# Refining a nanobody against the methyltransferase RlmH

The target was ribosomal RNA large subunit methyltransferase H (RlmH) from a gammaproteobacterium, an enzyme that methylates 23S ribosomal RNA. The binder was a nanobody of 119 residues.

Target sequence: MLKLEIISIGTAYPAWIKDALSEYQKRLGNQCKLSLKEIPIVKNNKKGNSSEKKLEEGNRIESFIDRSSYIVAMDQKGSQWTSESLAKKLVAWSLSKSKFQFLIGGPEGLSSAVLDRSDIIWSLSKLTLPHALARLVLLEQLYRAFMINNKHPYHR

Starting nanobody: QVQLVESGGGLVQPGGSLRLSCAASGSILRLATVGWYRQAPGEQRESVASMTPRGSANYADSVKGRFTISRDNAKNTVALQMNSLKPEDTAVYYCHALDFQSEDILDYWGQGTQVTVSS

A model of the two together, with the target as the first chain:
Amino acid sequence: MLKLEIISIGTAYPAWIKDALSEYQKRLGNQCKLSLKEIPIVKNNKKGNSSEKKLEEGNRIESFIDRSSYIVAMDQKGSQWTSESLAKKLVAWSLSKSKFQFLIGGPEGLSSAVLDRSDIIWSLSKLTLPHALARLVLLEQLYRAFMINNKHPYHR
Amino acid sequence: QVQLVESGGGLVQPGGSLRLSCAASGSILRLATVGWYRQAPGEQRESVASMTPRGSANYADSVKGRFTISRDNAKNTVALQMNSLKPEDTAVYYCHALDFQSEDILDYWGQGTQVTVSS
């Protein structure tokens, strides 16, 4: 069964987001082994710049990266895919027997160091998405892609 | 259109070494997971070693510690260093590239190179 892990910056979300995350975990539980890891947003007591926050958040993300995993960085400047293309990739990912770890940065985005150490850089949208919503959109797109492969009418 | 061409196969005695090389005709390898598969007569093709774009390498248990995969993105090549060769390593070895970054999945195979380990 395909192993997916989402590593994201941010832990404080409204109840409706937590409820939505729980719903997607249930839906995806029949399709893959899903794990969510949340890393607290770096709070800076000095008036630091965004580069310092990115670097510290990147270091924390890197501590959760497994050596043998495929690393998918979520970044607006990455490649864009259709739902159908993602469905084909999920089949190939399942055959690889590798674990896939998806990285979602905080408000400042992912550091260049993290991007440079990633295997795949994927953009969910040209539009800017808040990091909490980006996580829900990622889960929705993964679920939709599994439903395409199952020929389920969820995807018209 | 990308072509993968293997070289470096041959006949070698048990305990010997060989270095396989794979050259790509396009600049695809930087973004691809590259690897080596092998197939003995009458057997299914099996993964031997792979390396992700970021350089994460994985090996079959039967070759771990003896084989080393490497890539040179500037020369657009992949290599497999095979040490302490055993008769069981006798097979046709295939270079493989798989690109997940692009919209279309790029799945390419070489034509294969024979490796024979025999006294």

Residues are numbered sequentially along each chain, without an antibody numbering scheme. The site on the target combined a loop around D66 to S69, strand residues Y70, I120 and I121, the region around D119, and a stretch from S79 into the helix bearing K89 and W93. The starting nanobody approached it with CDR2, where R54 formed a salt bridge with target D119, and with CDR3, where F100 lay against target Y70, A92, W93 and I120.

All structures and mutation effects described here came from computational prediction rather than measurement. Each variant was built on, and compared with, the best design up to that point, called the working design.

## N58K

N58K, in CDR2, was predicted to improve binding. The asparagine had only grazed target S68, and the lysine made similarly faint contact with L95 and S96. Nearby, binder S56 traded its hydrogen bond to the target R67 backbone for one to K97, while binder T52 and F100 lost their packing on target Y70. These changes offered no clear explanation for the gain. K58 entered the working design.

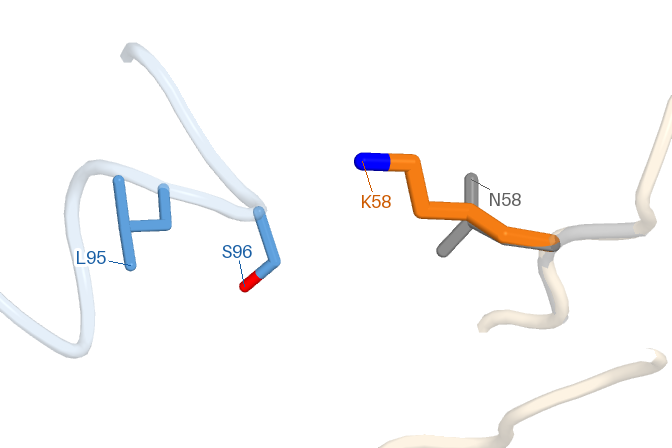
N58K near target L95 and S96, with the old binder laid onto the new pose, the old side chain in gray, the new one in orange and target residues in blue. The close-ups each come from a single predicted structure, whose polar contacts are dashed; only those that persist from model to model count as bonds in the text.

## S102P

The CDR3 mutation S102P was predicted to be severely damaging. The serine's backbone had hydrogen-bonded to target K89, whereas the variant could not be placed on the target with confidence. Proline restricts backbone geometry and lacks an amide hydrogen, so it may have disrupted the shape of this loop. Serine stayed.

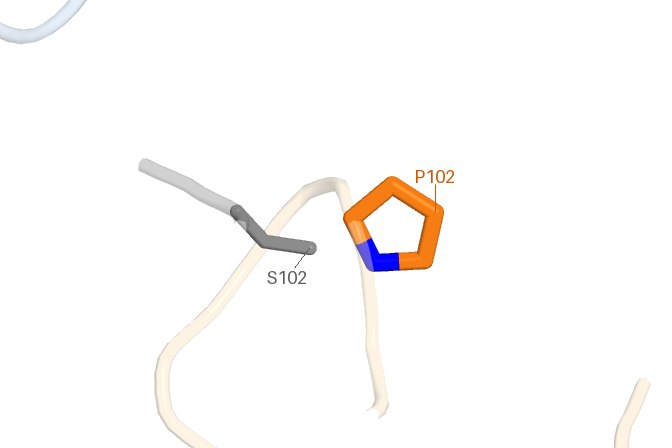
S102P laid onto the earlier design's pose, with no target residue close enough to be drawn.

## L31Q

In CDR1, L31Q was predicted to be advantageous. The leucine had rested against target I121, but the glutamine found no lasting partner. Elsewhere, binder T33 gained a hydrogen bond to target Y70, T52 recovered its packing there, and S56 returned from target K97 to the R67 backbone. The benefit may therefore have come from the way neighboring residues settled. Q31 was carried forward.

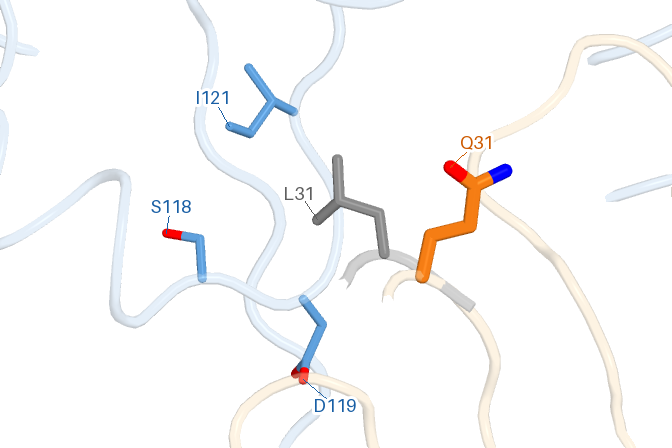
L31Q beside target S118, D119 and I121.

## Q31F + S56Y

Together, Q31F + S56Y were predicted to improve binding. In CDR1, F31 restored nonpolar contact with target I121. In CDR2, Y56 replaced the serine's hydrogen bond to the target R67 backbone with packing against R67 and S68.

Binder R30 also began hydrogen-bonding to the backbone of target L115, D116 and S118, although some contacts disappeared, including the bond from binder T52 to target D119. Neither mutation could be credited alone, and both joined the working design.

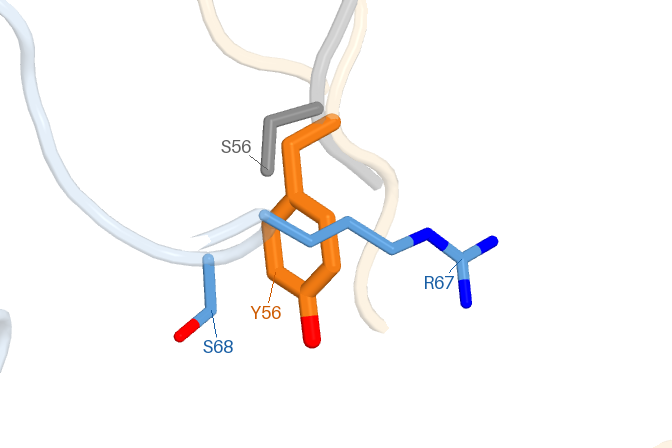
S56Y next to target R67 and S68.

## E103Q

E103Q, in CDR3, was predicted to be tolerated, leaving the design about level. Like the glutamate, the glutamine hydrogen-bonded to target T82 and used its backbone to bond to S85 and K89. It lost only the packing against S85. This suggested that hydrogen bonding mattered more here than negative charge. With nothing gained, E103 remained.

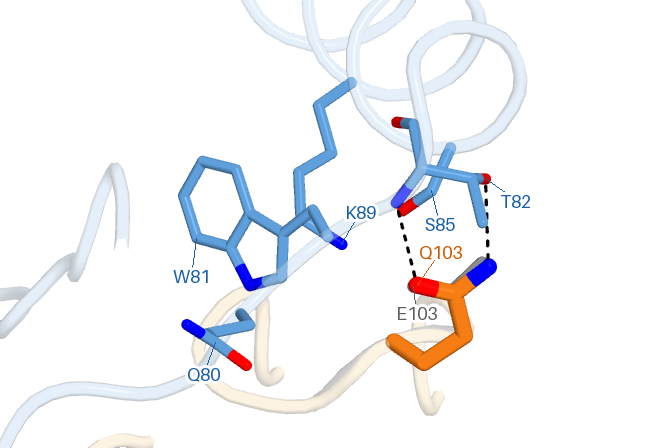
E103Q among target Q80, W81, T82, S85 and K89.

## S102P in the updated working design

Introduced into the updated design, S102P was again predicted to impair binding severely. No reliable pose emerged to replace the one in which the S102 backbone bonded to target K89. The repeat strengthened the inference that proline did not suit this part of CDR3, and the mutation was discarded.

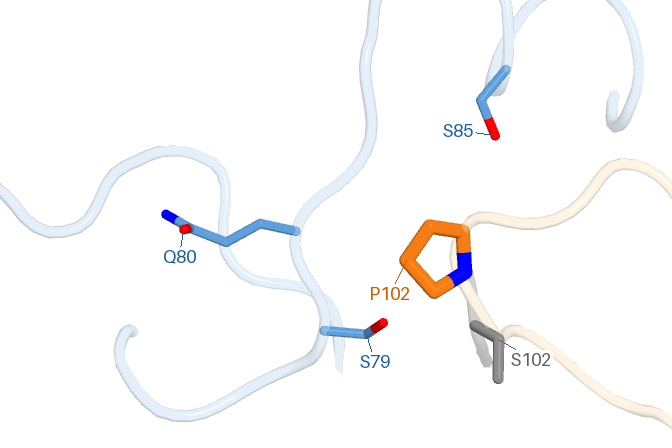
S102P near target S79, Q80 and S85.

## T33I

The CDR1 mutation T33I was predicted to be damaging. Threonine had hydrogen-bonded to target Y70, whereas isoleucine, with no hydroxyl group, could only pack against it. Binder F31 gained contact with target I120, but T52, F100 and Q101 lost packing on target Y70, I120 and I121, respectively. The added nonpolar contact apparently did not offset these losses in this background, and T33 was kept.

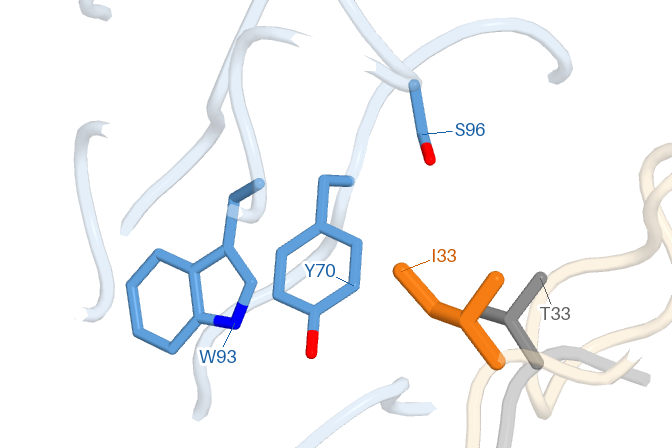
T33I with target Y70, W93 and S96.

## Y56E

Y56E was predicted to impair binding heavily. The glutamate formed a salt bridge with target K97 but gave up the tyrosine's packing on R67 and S68. Binder R54 came close to the like charge of K97 and lost its bond to the target D66 backbone, while T33 and T52 lost contacts with target Y70. The new charge pair seemed to come at the expense of the surrounding CDR2 interface, so Y56 stayed.

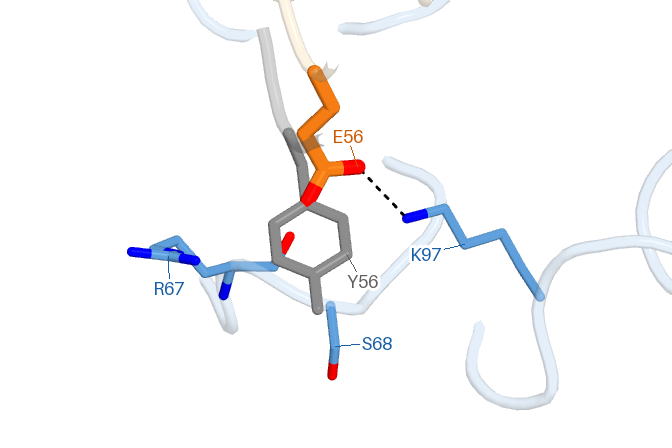
Y56E with target R67, S68 and K97.

## R30K

Although it preserved the positive charge, R30K in CDR1 was predicted to be highly damaging. Arginine had bonded to the backbone of target L115, D116 and S118, whereas lysine held no stable contact. Arginine's broad guanidinium group can donate hydrogen bonds to several carbonyls at once, an arrangement that lysine probably could not reproduce. A regained bond from binder T52 to target D119 did not compensate, and R30 was retained.

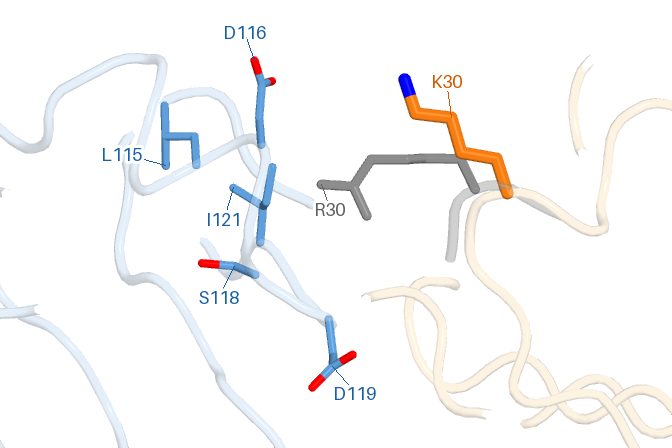
R30K near target L115, D116, S118, D119 and I121.

## P53S

For P53S, in CDR2, the prediction was a large impairment of binding. Proline had packed against target D119, and with serine the model found no dependable pose. The rigid ring may have held the turn that presented binder R54 to D119, though the lack of a pose left this uncertain. P53 remained.

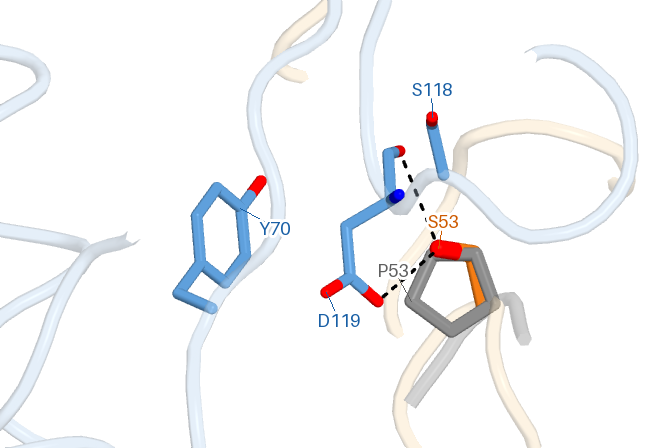
P53S beside target Y70, S118 and D119.

## R30T

R30T was predicted to impair binding. The short threonine made none of arginine's bonds to the target backbone, and the nanobody shifted. Binder T33 and T52 left target Y70, with T33 moving to D119 and T52 to D116 and R117, while F31 came off target I121. As with lysine, the result suggested a need for arginine's reach and hydrogen-bonding geometry. The variant was dropped.

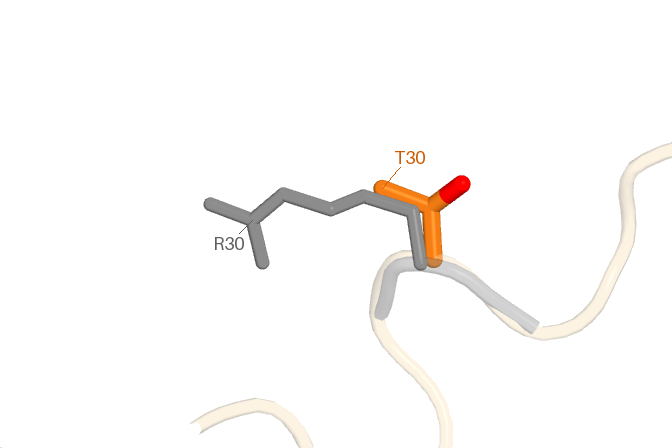
R30T with the old binder laid onto the new pose and no target residue close enough to be drawn.

## I28T

I28T, in CDR1, was predicted to be advantageous. Neither side chain made sustained contact with the target, and the only contact change was the loss of packing between binder Q101 and target I121. The contacts thus did not explain the gain, although an indirect effect on CDR1 was possible. T28 became part of the working design.

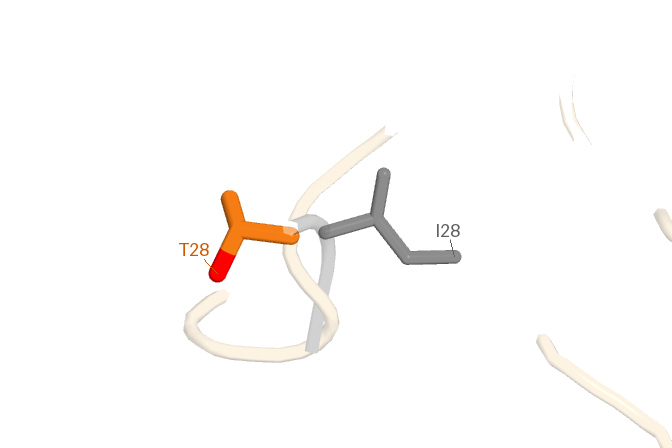
I28T, with no target residue close enough to be drawn.

## T33I alongside T28

With T28 present, T33I was predicted to be tolerated, with essentially no net change. In this working design the threonine only brushed target Y70, so there was no hydrogen bond to lose, which may explain the milder outcome. Isoleucine packed against Y70, while binder P53 and F100 lost their contacts with that ring. T33 was left in place.

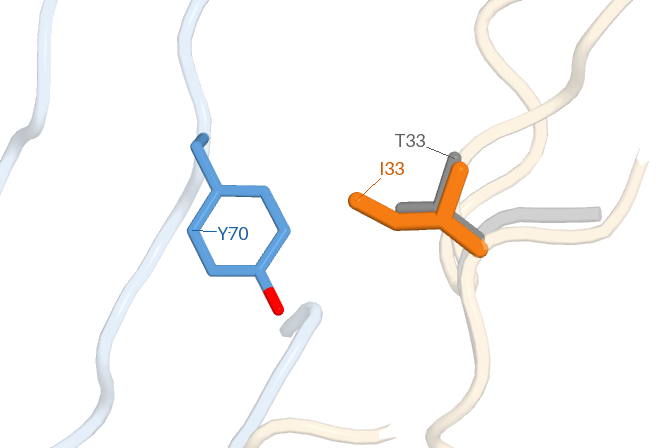
T33I against target Y70.

## P53H

P53H was predicted to be strongly damaging. Proline had lain against target Y70 and D119, but histidine contacted I121 in a displaced pose. Binder T33 and T52 found new partners, and R30 lost its bonds to the backbone of target L115, D116 and S118. Since both a small and a bulky replacement had fared poorly, proline's particular shape appeared important, and it was kept.

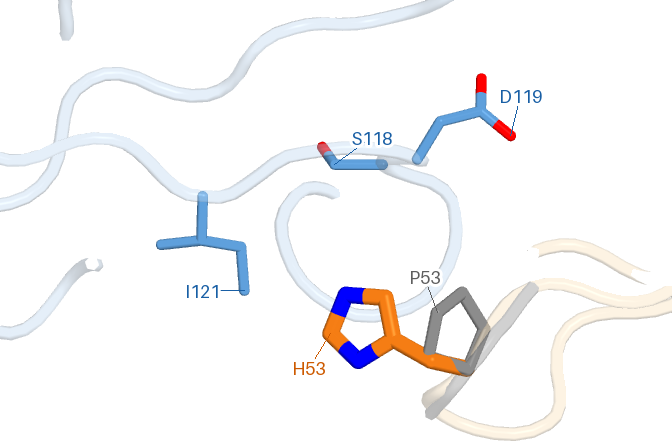
P53H near target S118, D119 and I121, with the old binder laid onto the new pose.

## F31L

Returning to the original leucine with F31L was predicted to impair binding sharply. Phenylalanine had packed on target I121, whereas leucine merely skimmed D119, and binder R30 lost its hydrogen bonds to the target backbone. This single change suggested that the aromatic ring helped position R30. Hydrophobicity alone seemed insufficient, since even glutamine had earlier outperformed leucine. F31 stayed.

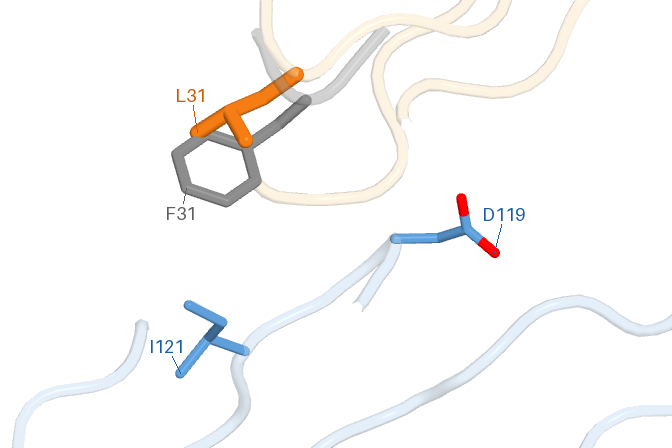
F31L beside target D119 and I121.

## T33N + D104E

The pair T33N + D104E was predicted to be tolerated, with no clear gain or loss. In CDR1, N33 turned a faint contact with target Y70 into packing and a hydrogen bond. In CDR3, E104 only grazed target K88 and K89, much as aspartate had grazed K89, and binder E103 lost its bond to the target T82 backbone. The individual effects could not be separated, and neither mutation was adopted.

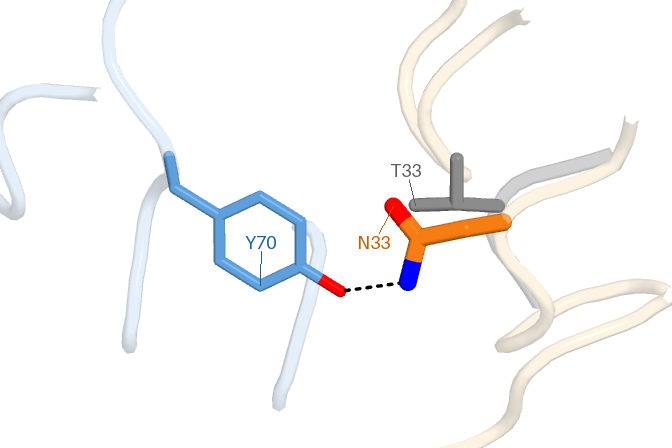
T33N next to target Y70.

## The resulting design

The best design overall carried I28T + L31F + S56Y + N58K relative to the start. It was predicted to bind far better than the starting nanobody, with a confidently modelled interface.

Final sequence: QVQLVESGGGLVQPGGSLRLSCAASGSTLRFATVGWYRQAPGEQRESVASMTPRGYAKYADSVKGRFTISRDNAKNTVALQMNSLKPEDTAVYYCHALDFQSEDILDYWGQGTQVTVSS

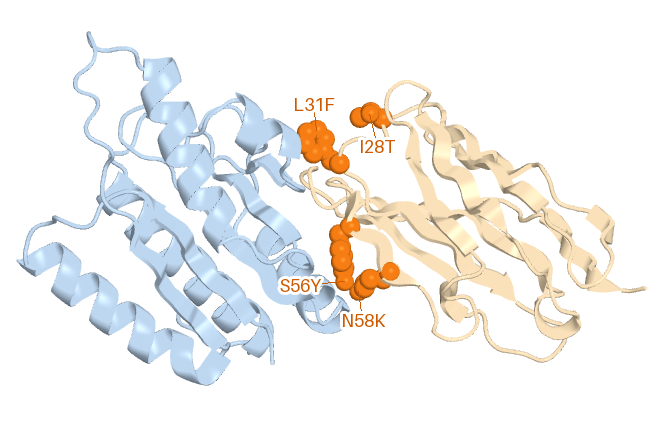
The whole final complex, with the target in pale blue, the binder in pale orange and side chains that differ from the start as orange spheres.

## What this target wants from a binder

In CDR1, the predictions favored arginine at position 30 to bond with the backbone of target L115, D116 and S118, and phenylalanine at 31 to cover I121. In CDR2, they favored proline at 53 against target Y70 and D119, and tyrosine at 56 against R67 and S68. Threonine at 28 and lysine at 58 also helped, for reasons the contacts left unclear.

Other binder residues carried the modelled interface without being varied. R54 paired with target D119 and bonded to the backbone of D66, R67 and S69. F100 supplied an aromatic ring to target Y70, A92, W93 and I120, Q101 hydrogen-bonded around S79 and W81, and I105 packed along K88 and K89. Position 103 accepted either glutamate or glutamine as a partner for target T82, and extra contact between position 33 and target Y70 brought no predicted gain.

The predictions argued against proline at 102, glutamate at 56, leucine at 31, and the replacements tried for R30 and P53. Overall, they favored side chains that preserved loop shape and hydrogen bonds to the target backbone, even over those that kept a similar charge or added a salt bridge.